The binder, a nanobody, covered a mixed surface on the DUF7700 domain-containing protein from Chloroflexota bacterium. One side of this surface was a short helical stretch, K76 to V78, that offered a lysine and two valines. The other was a longer helical face running from W84 through E87, H92, E95 and M96 to T99. Y61, on a strand, and the loop residues M63 and L73 completed the site. It therefore combined greasy patches with acidic side chains and exposed backbone.

Target sequence: MTMKYTKSPERTLEVGGLRFVVMHRELKGGDGGPTIEVLGPVSGQMKQVLRFDCFRKAPHYHMPSDDQKSLMLDAKVVGNGVEWSLEQVRTHMPEMLATAGYTDLSRQVDRAALAKDWTKVRDAVKAVEPAVA

Starting nanobody sequence: QVQLVESGGGLVQAGGSLRLSCAASGSTFSTDPIGWYRQAPGKQRDFLAVISSGGTTNYADSVKGRFTISRDNAKNTAYLQMNSLKVEDTAVYYCAAHNPFLLNVKYWGQGTQVTVSS

Backbone model:
């Protein structure tokens, strides 16, 4: 069995009409960190629409969630990739979804709920981190 | 839509300090990362510092420990405190508002001249 990464058990939660699936991943080559997958209803089916890979060495995100559409985070500009990603969850989900091409979902997202309850996603990220890392 | 106006530049002796301000007009300042850049004559515009909307900061190695970025979202203003200035710090200084998730610069300020004399 060959795997490119290992992962923690997942934490799943619902906020603002979106589903967040949070885990910690460790890749071959020594990179790793929290992953925040964002799912929402697209044409009646829950689909992964965005993903934040908050890795130590090469933090990046996918918009839409397509490996060929990854966007690298410049740590000099964004600082901590986890904090940056959580800020996007809190304040920019509708705009990111619209930019990704999910305009119907973008209009359906509850911005006030995300602004209030984004801390549930933060707590899930903390819960999946290794105890000493 | 958004205008950024730098102030606080001028002539200062090496070893001295200056505080730059970047005042913004528009509805999106509090949600945008704000950066400071500089450009010396004949050189590329260099990144110096950035502050997220939530206050997380990052600095270029060349200014770390000497420069401090801050923001006051209630006043739509960002600041760059520059200490221990060197002649090499002579440049036009620009503030910039970044797109919060594409990270590109959306708006540049007009620039303010800083001249450090020996």
């Amino acid at each position: 069995m060959t795997m490119k990464y290992t992962k923690s058990p997942e934490r799943t939660l619902e906020v603002g009409g979106l589903r967040f699936v949070v885990m910690h991943r460790e890749l071959k080559g020594g990179d790793g960190g929290p992953t925040i997958e964002v799912l929402g209803p697209v044409s009646g089916q829950m689909k992964q629409v965005l993903r934040f890979d908050c890795f130590r060495k090469a933090p990046h995100y996918h918009m839409p969630s397509d490996d060929q559409k990854s966007l690298m985070l410049d740590a000099k500009v964004v600082g901590n990739g986890v904090e940056w990603s959580l800020e996007q969850v809190r304040t920019h989900m509708p705009e990111m979804l619209a930019t990704a091409g999910y305009t119907d979902l973008s209009r359906q997202v509850d911005r006030a709920a995300l602004a209030k309850d984004w801390t549930k996603v933060r707590d899930a990220v903390k819960a999946v981190e290794p105890a000493v890392a | 839509q958004v205008q950024l106006v730098e102030s606080g530049g001028g002539l200062v002796q090496a070893g001295g300090s200056l505080r730059l301000s970047c005042a913004a007009s528009g509805s999106t300042f509090s949600t945008d990362p704000i950066g400071w850049y500089r450009q010396a004559p004949g050189k590329q515009r260099d990144f110096l510092a950035v502050i997220s909307s939530g206050g997380t900061t990052n600095y270029a190695d060349s200014v770390k420990g000497r420069f401090t970025i801050s923001r006051d979202n209630a006043k739509n203003t960002a600041y760059l405190q520059m200490n221990s200035l060197k002649v090499e710090d002579t440049a036009v200084y620009y503030c910039a508002a970044h797109n919060p998730f594409l990270l590109n610069v959306k708006y540049w300020g007009q620039g303010t001249q800083v001249t450090v004399s020996s």

Residues were numbered sequentially along each chain. All structures and all effects on binding were computed, and none was measured.

In the starting design, the third binding loop (CDR3) supplied H98, P100, F101 and L103, which lay against V77, H92, the Y61/M96 region and the L73/V78/W84 region respectively. The second loop (CDR2) supplied V50, S53, T56 and N58, facing V77, E87, E83 and K76. F47, from the framework, also rested on K76. This design was the first reference. Each mutant was built on the reference current at the time and replaced it only if predicted to bind better.

## Mutant 1: F101Y

Introduced into this binder, F101Y was predicted to be a severe setback for binding. F101 sat near the tip of CDR3, where its backbone hydrogen-bonded to Y61 and its ring lay against M63, E95, M96 and T99. With tyrosine there, the model could no longer place the binder reliably, so no new contacts could be read. The mutation adds only a hydroxyl to the ring, and the contacts alone did not explain so large a loss. The reference was unchanged.

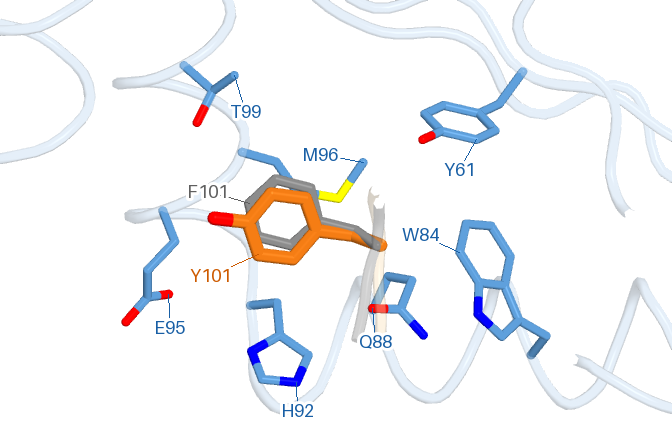
Close-up of F101Y, with the old side chain in gray, the new one in orange and target residues including Y61, H92, E95 and M96 in blue. These views use one predicted model apiece and draw its polar contacts as dashes; some don't hold up in repeat predictions, and the text doesn't count them.

## Mutant 2: N99H

The predicted effect of N99H on target engagement was an improvement relative to the reference. Position 99 lay in CDR3 between two contact residues, yet neither the original asparagine nor the new histidine held a lasting contact with the target. The only recorded change was elsewhere: T56 lost its hydrogen bond to the target's E83. The contacts therefore did not explain the gain. N99H was carried forward into the new reference.

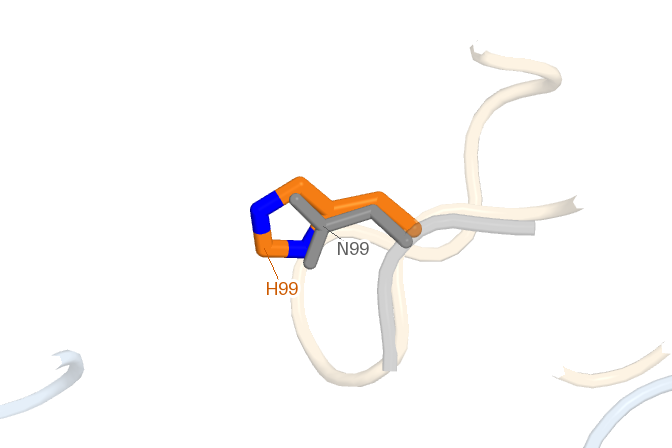
Close-up of N99H in CDR3, where no target residue lies close enough to be drawn.

## Mutant 3: P100I

With P100I engineered into the binder, the target was predicted to find it a far looser partner. P100, in CDR3, made a backbone hydrogen bond to W84 and rested its ring against H92. Isoleucine is also nonpolar, but the model found no dependable placement for the mutant. A likely reason is that isoleucine lacks proline's rigid ring, which restrains the backbone. The reference kept P100.

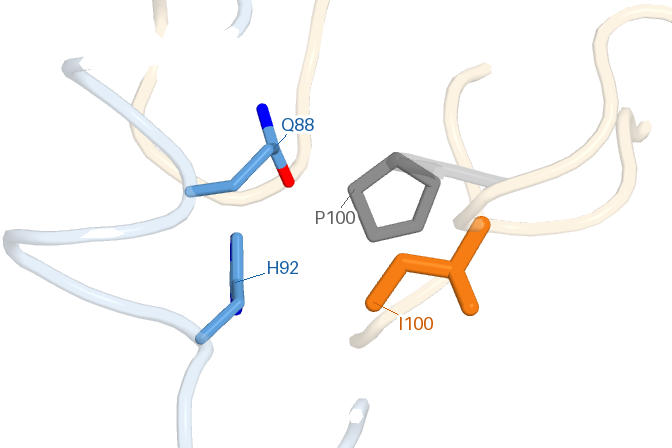
Close-up of P100I beside target residues Q88 and H92.

## Mutant 4: V50D + P100S

Following V50D + P100S, predicted binding to the target was strongly reduced. V50, in CDR2, had lain against V77, while P100 had made its backbone bond to W84 and its contact with H92. The mutant had no trustworthy pose, so neither new side chain could be assigned a contact. Aspartate's charge is probably a poor match for the nonpolar V77, but the two mutations were not separated and the blame could not be divided. Neither was kept.

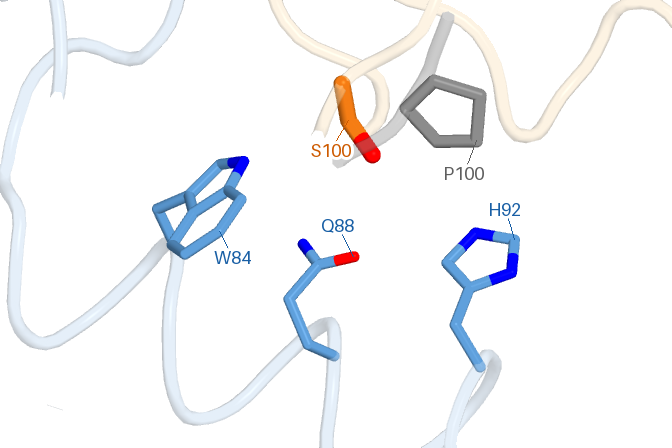
Close-up of P100S, laid onto the earlier design's pose near target residues W84, Q88 and H92.

## Mutant 5: L103Y

In the event of L103Y, affinity for the target was expected to decrease. L103, at the far end of CDR3, had packed against L73, V78 and W84. Y103 kept V78 and W84 and gained V77, but lost L73. Around it, F47 also reached V77, and the N58 side chain hydrogen-bonded to the backbone of V77. In exchange, S53 lost its hydrogen bond to E87 and H98 lost its contact with V77. The bulkier, more polar tyrosine probably disturbed its neighbours more than it helped. L103 stayed.

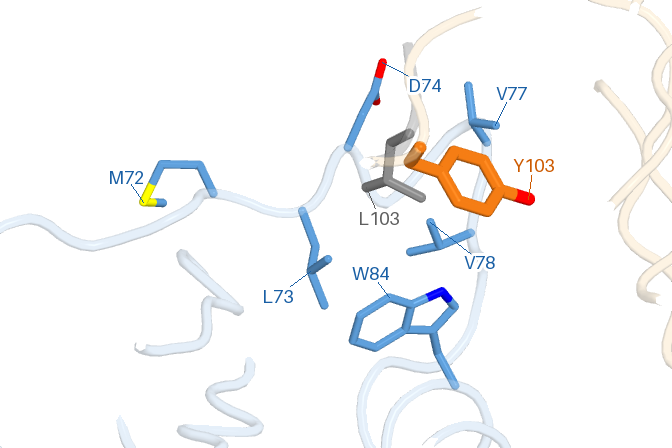
Close-up of L103Y beside target residues L73, V77, V78 and W84.

## Mutant 6: T31G + T56V + L102V

Introduced together, T31G + T56V + L102V were predicted to be a severe setback for binding. T31, in CDR1, had packed against H92, and glycine, which has no side chain, left only a slight touch there. At position 56 in CDR2, weak contacts with G79 and E83 became equally weak ones with E83 and E87. In CDR3, L102 had lightly touched Y61, M63 and L71, whereas V102 reached only Y61. S53 also lost its bond to E87, H98 its contact with V77, and L103 its contact with L73. Less side chain at positions 31 and 102 probably meant less contact, but the three effects could not be told apart. The reference was retained.

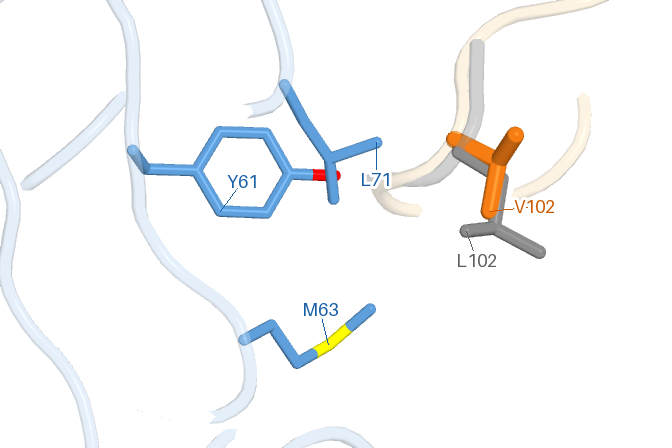
Close-up of L102V beside target residues Y61, M63 and L71.

## Mutant 7: H98F

The predicted effect of H98F on target engagement was an improvement relative to the reference. H98, in CDR3, had packed against V77, and F98 packed against the same residue. L103 lost its contact with L73, so the gain did not come from a longer list of contacts. Phenylalanine's nonpolar ring probably suits a valine better than histidine's polar one. H98F joined N99H in the new reference.

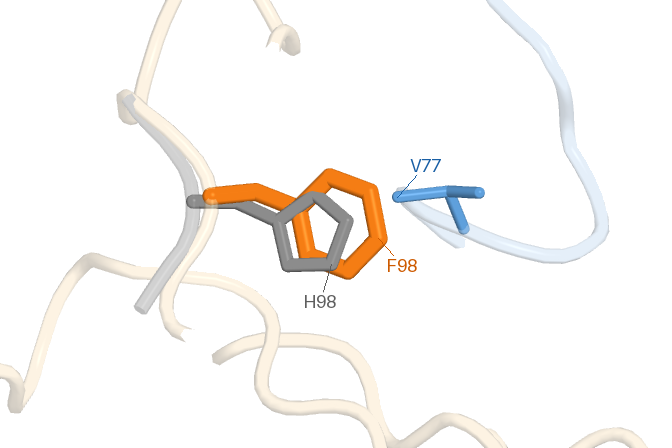
Close-up of H98F beside target residue V77.

## Mutant 8: P100D

With P100D engineered into the binder, the target was predicted to find it a far looser partner. The reference proline still supplied the backbone hydrogen bond to W84 and the contact with H92. Aspartate left the complex without a reliable pose, as isoleucine had. The two replacements differ greatly in polarity, so the shared loss of proline's ring is the simpler inference. P100 remained in place.

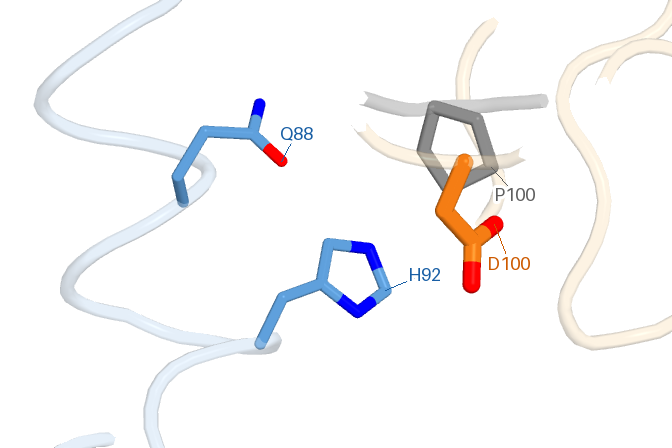
Close-up of P100D beside target residues Q88 and H92.

## Mutant 9: N58W + L103Q

Following N58W + L103Q, predicted binding to the target was strongly reduced, even though new contacts were plentiful. N58, in CDR2, had packed against K76. W58 instead met E83, W84 and E87, and its side chain hydrogen-bonded to the backbone of V78. L103 had packed against V78; Q103 kept that contact, added L73, and bonded through its side chain to the backbone of M72 and D74.

The whole binder shifted. Y37 gained packing and a hydrogen bond at V77, and D46 formed a salt bridge with K76. V50 lost V77, S53 lost its bond to E87, and F101 lost W84. Tryptophan's bulk may have helped to push the binder out of place, but the pair was not separated. Neither mutation was kept.

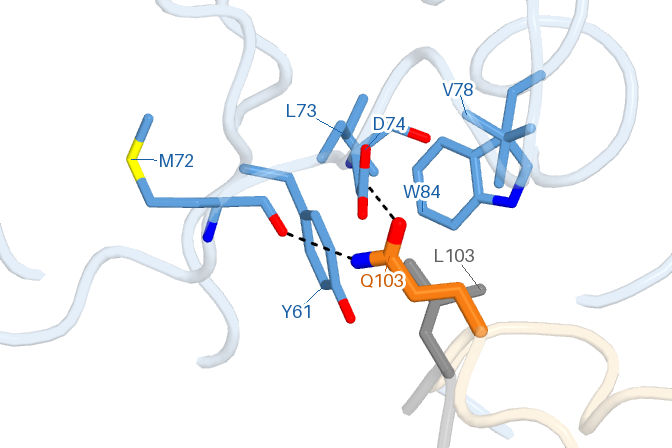
Close-up of L103Q beside target residues M72, L73, D74, V78 and W84.

## Mutant 10: N58D + F101Y

In the event of N58D + F101Y, affinity for the target was expected to stay about the same. D58 packed against K76 as N58 had, with no salt bridge recorded. Y101 kept the backbone bond to Y61 and all of F101's packing, against M63, W84, H92, E95, M96 and T99. It also gained side-chain hydrogen bonds to T99 and to the backbone of E95.

These bonds brought no predicted advantage, perhaps because the hydroxyl had to give up water to form them. F101Y had fared far worse alone in the original background, and the contacts did not explain the difference. The mutant did not replace the reference.

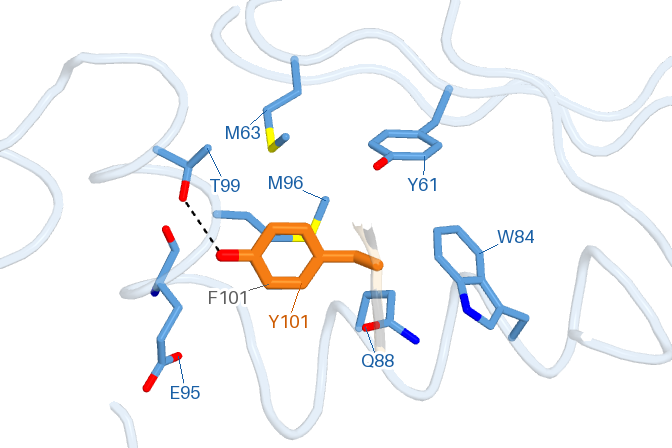
Close-up of F101Y beside target residues Y61, M63, E95, M96 and T99.

## Mutant 11: G54L

Introduced into this binder, G54L was predicted to be a neutral change for binding. G54, in CDR2, had no lasting contact with the target, whereas L54 packed against E83 and E87. A nonpolar side chain probably gains little from lying against two acidic ones. The reference kept G54.

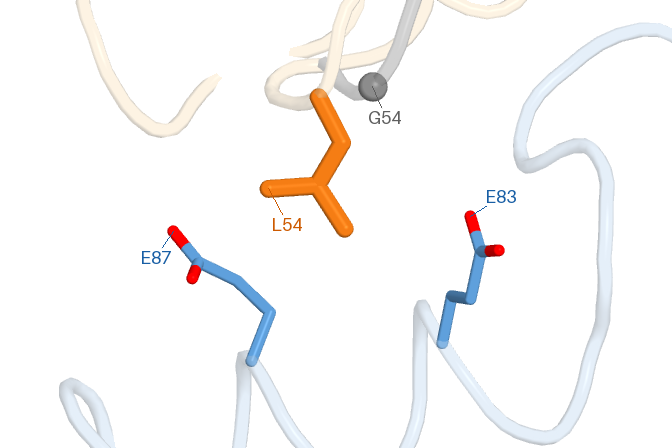
Close-up of G54L beside target residues E83 and E87.

## Mutant 12: P33A + P100L + F101Y

The predicted effect of P33A + P100L + F101Y on target engagement was a large reduction relative to the reference. P33, in CDR1, had packed against V77. P100 had bonded to W84 and packed against H92, while F101 had held its broad set of contacts around Y61 and M96. With all three replaced, no pose could be trusted. Losing the proline ring at position 100 may have contributed, but this combination could not show how much. All three original residues stayed.

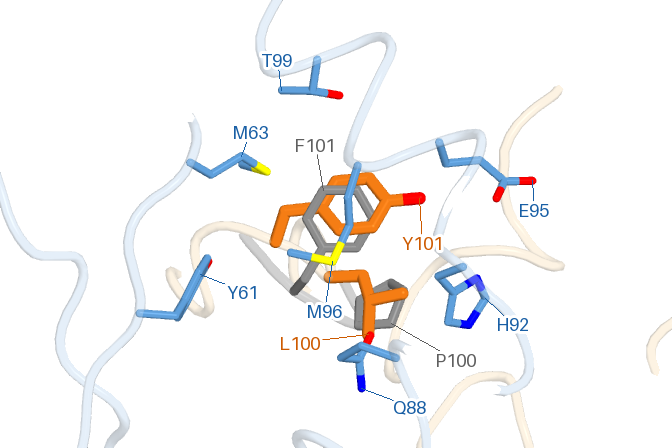
Close-up of F101Y and P100L beside target residues Y61, M63, H92, E95 and M96.

## Mutant 13: P100G

With P100G engineered into the binder, the target was predicted to find it a far looser partner. G100 held no lasting contact with the target, so both the backbone bond to W84 and the packing on H92 disappeared. F47 gained a contact with V77, which did not make up for them. Glycine has no side chain and leaves the backbone freer, which probably suited this position badly. P100 was kept.

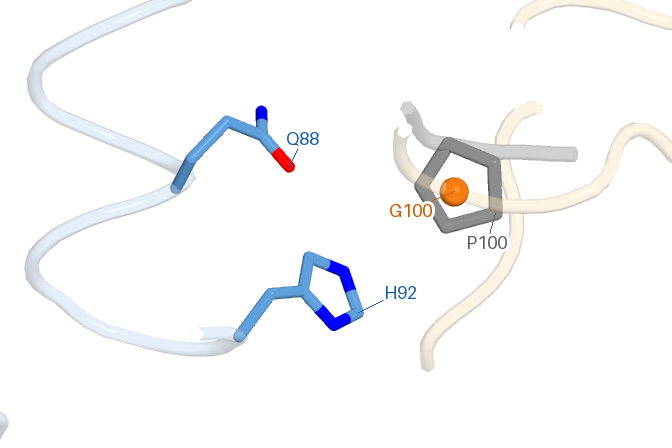
Close-up of P100G beside target residues Q88 and H92.

## Mutant 14: S52Y + S53N + L103Y

Following S52Y + S53N + L103Y, predicted binding to the target was strongly reduced. In CDR2, S52 had packed against V78, and Y52 turned to W84 and E87. S53 had hydrogen-bonded to E87, which N53 only grazed. In CDR3, Y103 kept V78, added L73 and D74, and bonded through its side chain to the backbone of M72.

N58 swapped its contact with K76 for packing on V78 and a side-chain bond to the backbone of V77, which F47 also reached. V50 lost V77, and F101 lost H92. Two added tyrosines probably crowded the interface, though no single mutation could be blamed. The reference was unchanged.

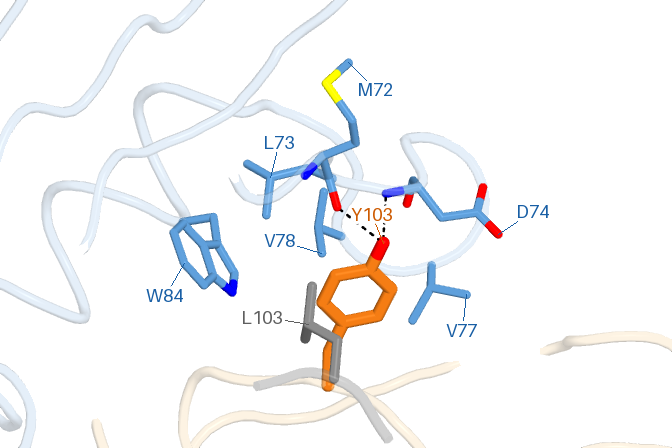
Close-up of L103Y beside target residues M72, L73, D74 and V78.

## Mutant 15: S52T + L103V

In the event of S52T + L103V, affinity for the target was expected to decrease. T52 only grazed V78, against which S52 had packed. V103 met V77, V78 and W84, where L103 had met V78 alone. S53, however, lost its hydrogen bond to E87. That loss may have outweighed the extra nonpolar contacts, but the two mutations were not tested apart. Neither was carried forward.

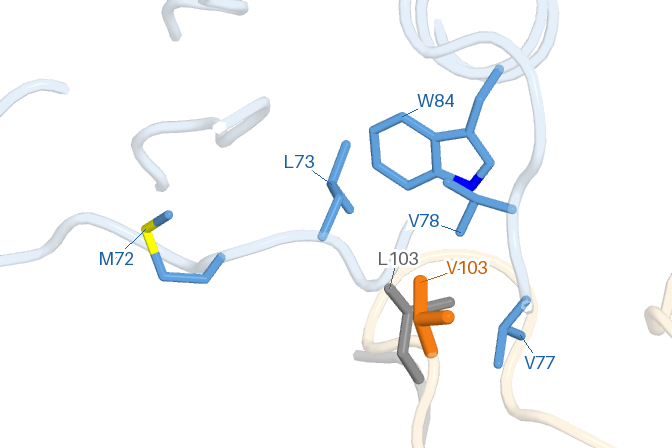
Close-up of L103V beside target residues L73, V77, V78 and W84.

## Mutant 16: D32S + T56S + V105I

Introduced together, D32S + T56S + V105I were predicted to be an improvement for binding. Positions 32, in CDR1, and 105, in CDR3, had no lasting contact with the target before or after. In CDR2, T56 had packed against G79, and the smaller S56 only grazed it. The direct contacts thus shrank slightly and did not explain the gain, nor could it be assigned to one mutation. All three joined N99H and H98F in the new reference.

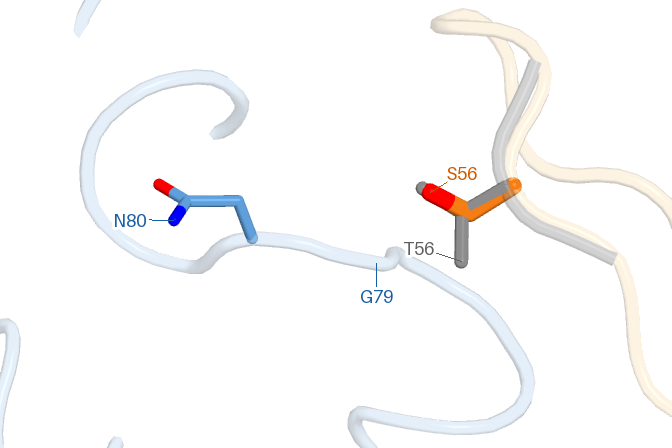
Close-up of T56S beside target residues G79 and N80.

## Mutant 17: P100L

The predicted effect of P100L on target engagement was a large reduction relative to the reference. This time the new side chain could be placed: L100 packed against H92 and also reached E95. The backbone bond to W84 was gone, however. F47 gained K76, and L103 gained L73 and W84, while T31 lost E87 and F101 lost H92. Extra nonpolar contact apparently could not replace what proline provided, probably including that backbone bond. P100 stayed in the reference.

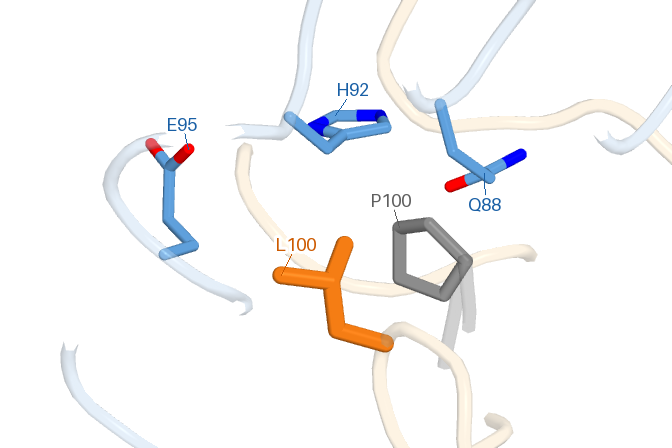
Close-up of P100L beside target residues Q88, H92 and E95.

## Mutant 18: V50L + N58F

With V50L + N58F engineered into the binder, the target was predicted to find it a tighter partner. Both positions lay in CDR2. V50 had packed against V77, and the longer L50 covered K76 as well. N58 had packed against K76, and F58 did the same with a larger, nonpolar ring. More nonpolar surface over V77 and the carbon chain of K76 probably helped, though the share of each mutation was unknown. Both were carried forward.

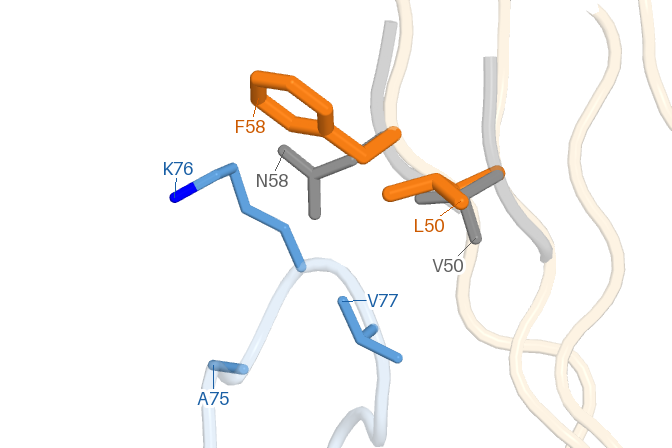
Close-up of V50L and N58F beside target residues A75, K76 and V77.

## The final design

This last reference was the best design overall, and it was predicted to bind far better than the starting nanobody. It carried D32S, V50L, T56S, N58F, H98F, N99H and V105I.

Final nanobody sequence: QVQLVESGGGLVQAGGSLRLSCAASGSTFSTSPIGWYRQAPGKQRDFLALISSGGSTFYADSVKGRFTISRDNAKNTAYLQMNSLKVEDTAVYYCAAFHPFLLNIKYWGQGTQVTVSS

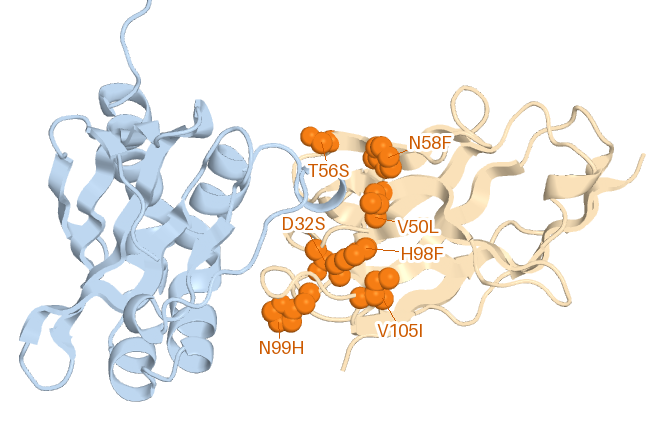
The whole final complex, with the target in pale blue, the binder in pale orange and the side chains that differ from the start shown as orange spheres.

## What this target wants from a binder

The predictions favored a CDR3 built around P100 and F101. P100 supplied a backbone bond to W84 and packing on H92. Isoleucine, aspartate, glycine and leucine each did far worse there when tested alone, and serine failed alongside V50D. Position 101 needs a large aromatic ring among M63, W84, H92, E95, M96 and T99. Phenylalanine was the safer choice: tyrosine was far worse alone in the starting background, yet neutral with N58D in a later one.

Around K76 and V77, the predictions favored nonpolar side chains. Phenylalanine at 98 helped on its own, while leucine at 50 and phenylalanine at 58 helped as a pair. An acid at 50 and tryptophan at 58 appeared only in failed combinations, so the case against them is weaker. Leucine was best kept at 103, near V78: tyrosine was worse alone, and glutamine and valine were worse in combinations.

S53 should stay free to hydrogen-bond with E87, since several weaker mutants lost that bond. S52 is best left small, and T31, which touched E87 and H92 in the final design, best left alone, though changes at both were tested only in combinations. The gains from N99H and from D32S + T56S + V105I remain unexplained by contacts.

Above all, a longer list of contacts should not be mistaken for better binding. Several mutants gained packing or hydrogen bonds and were still predicted to bind less well, often while losing contacts the reference already had.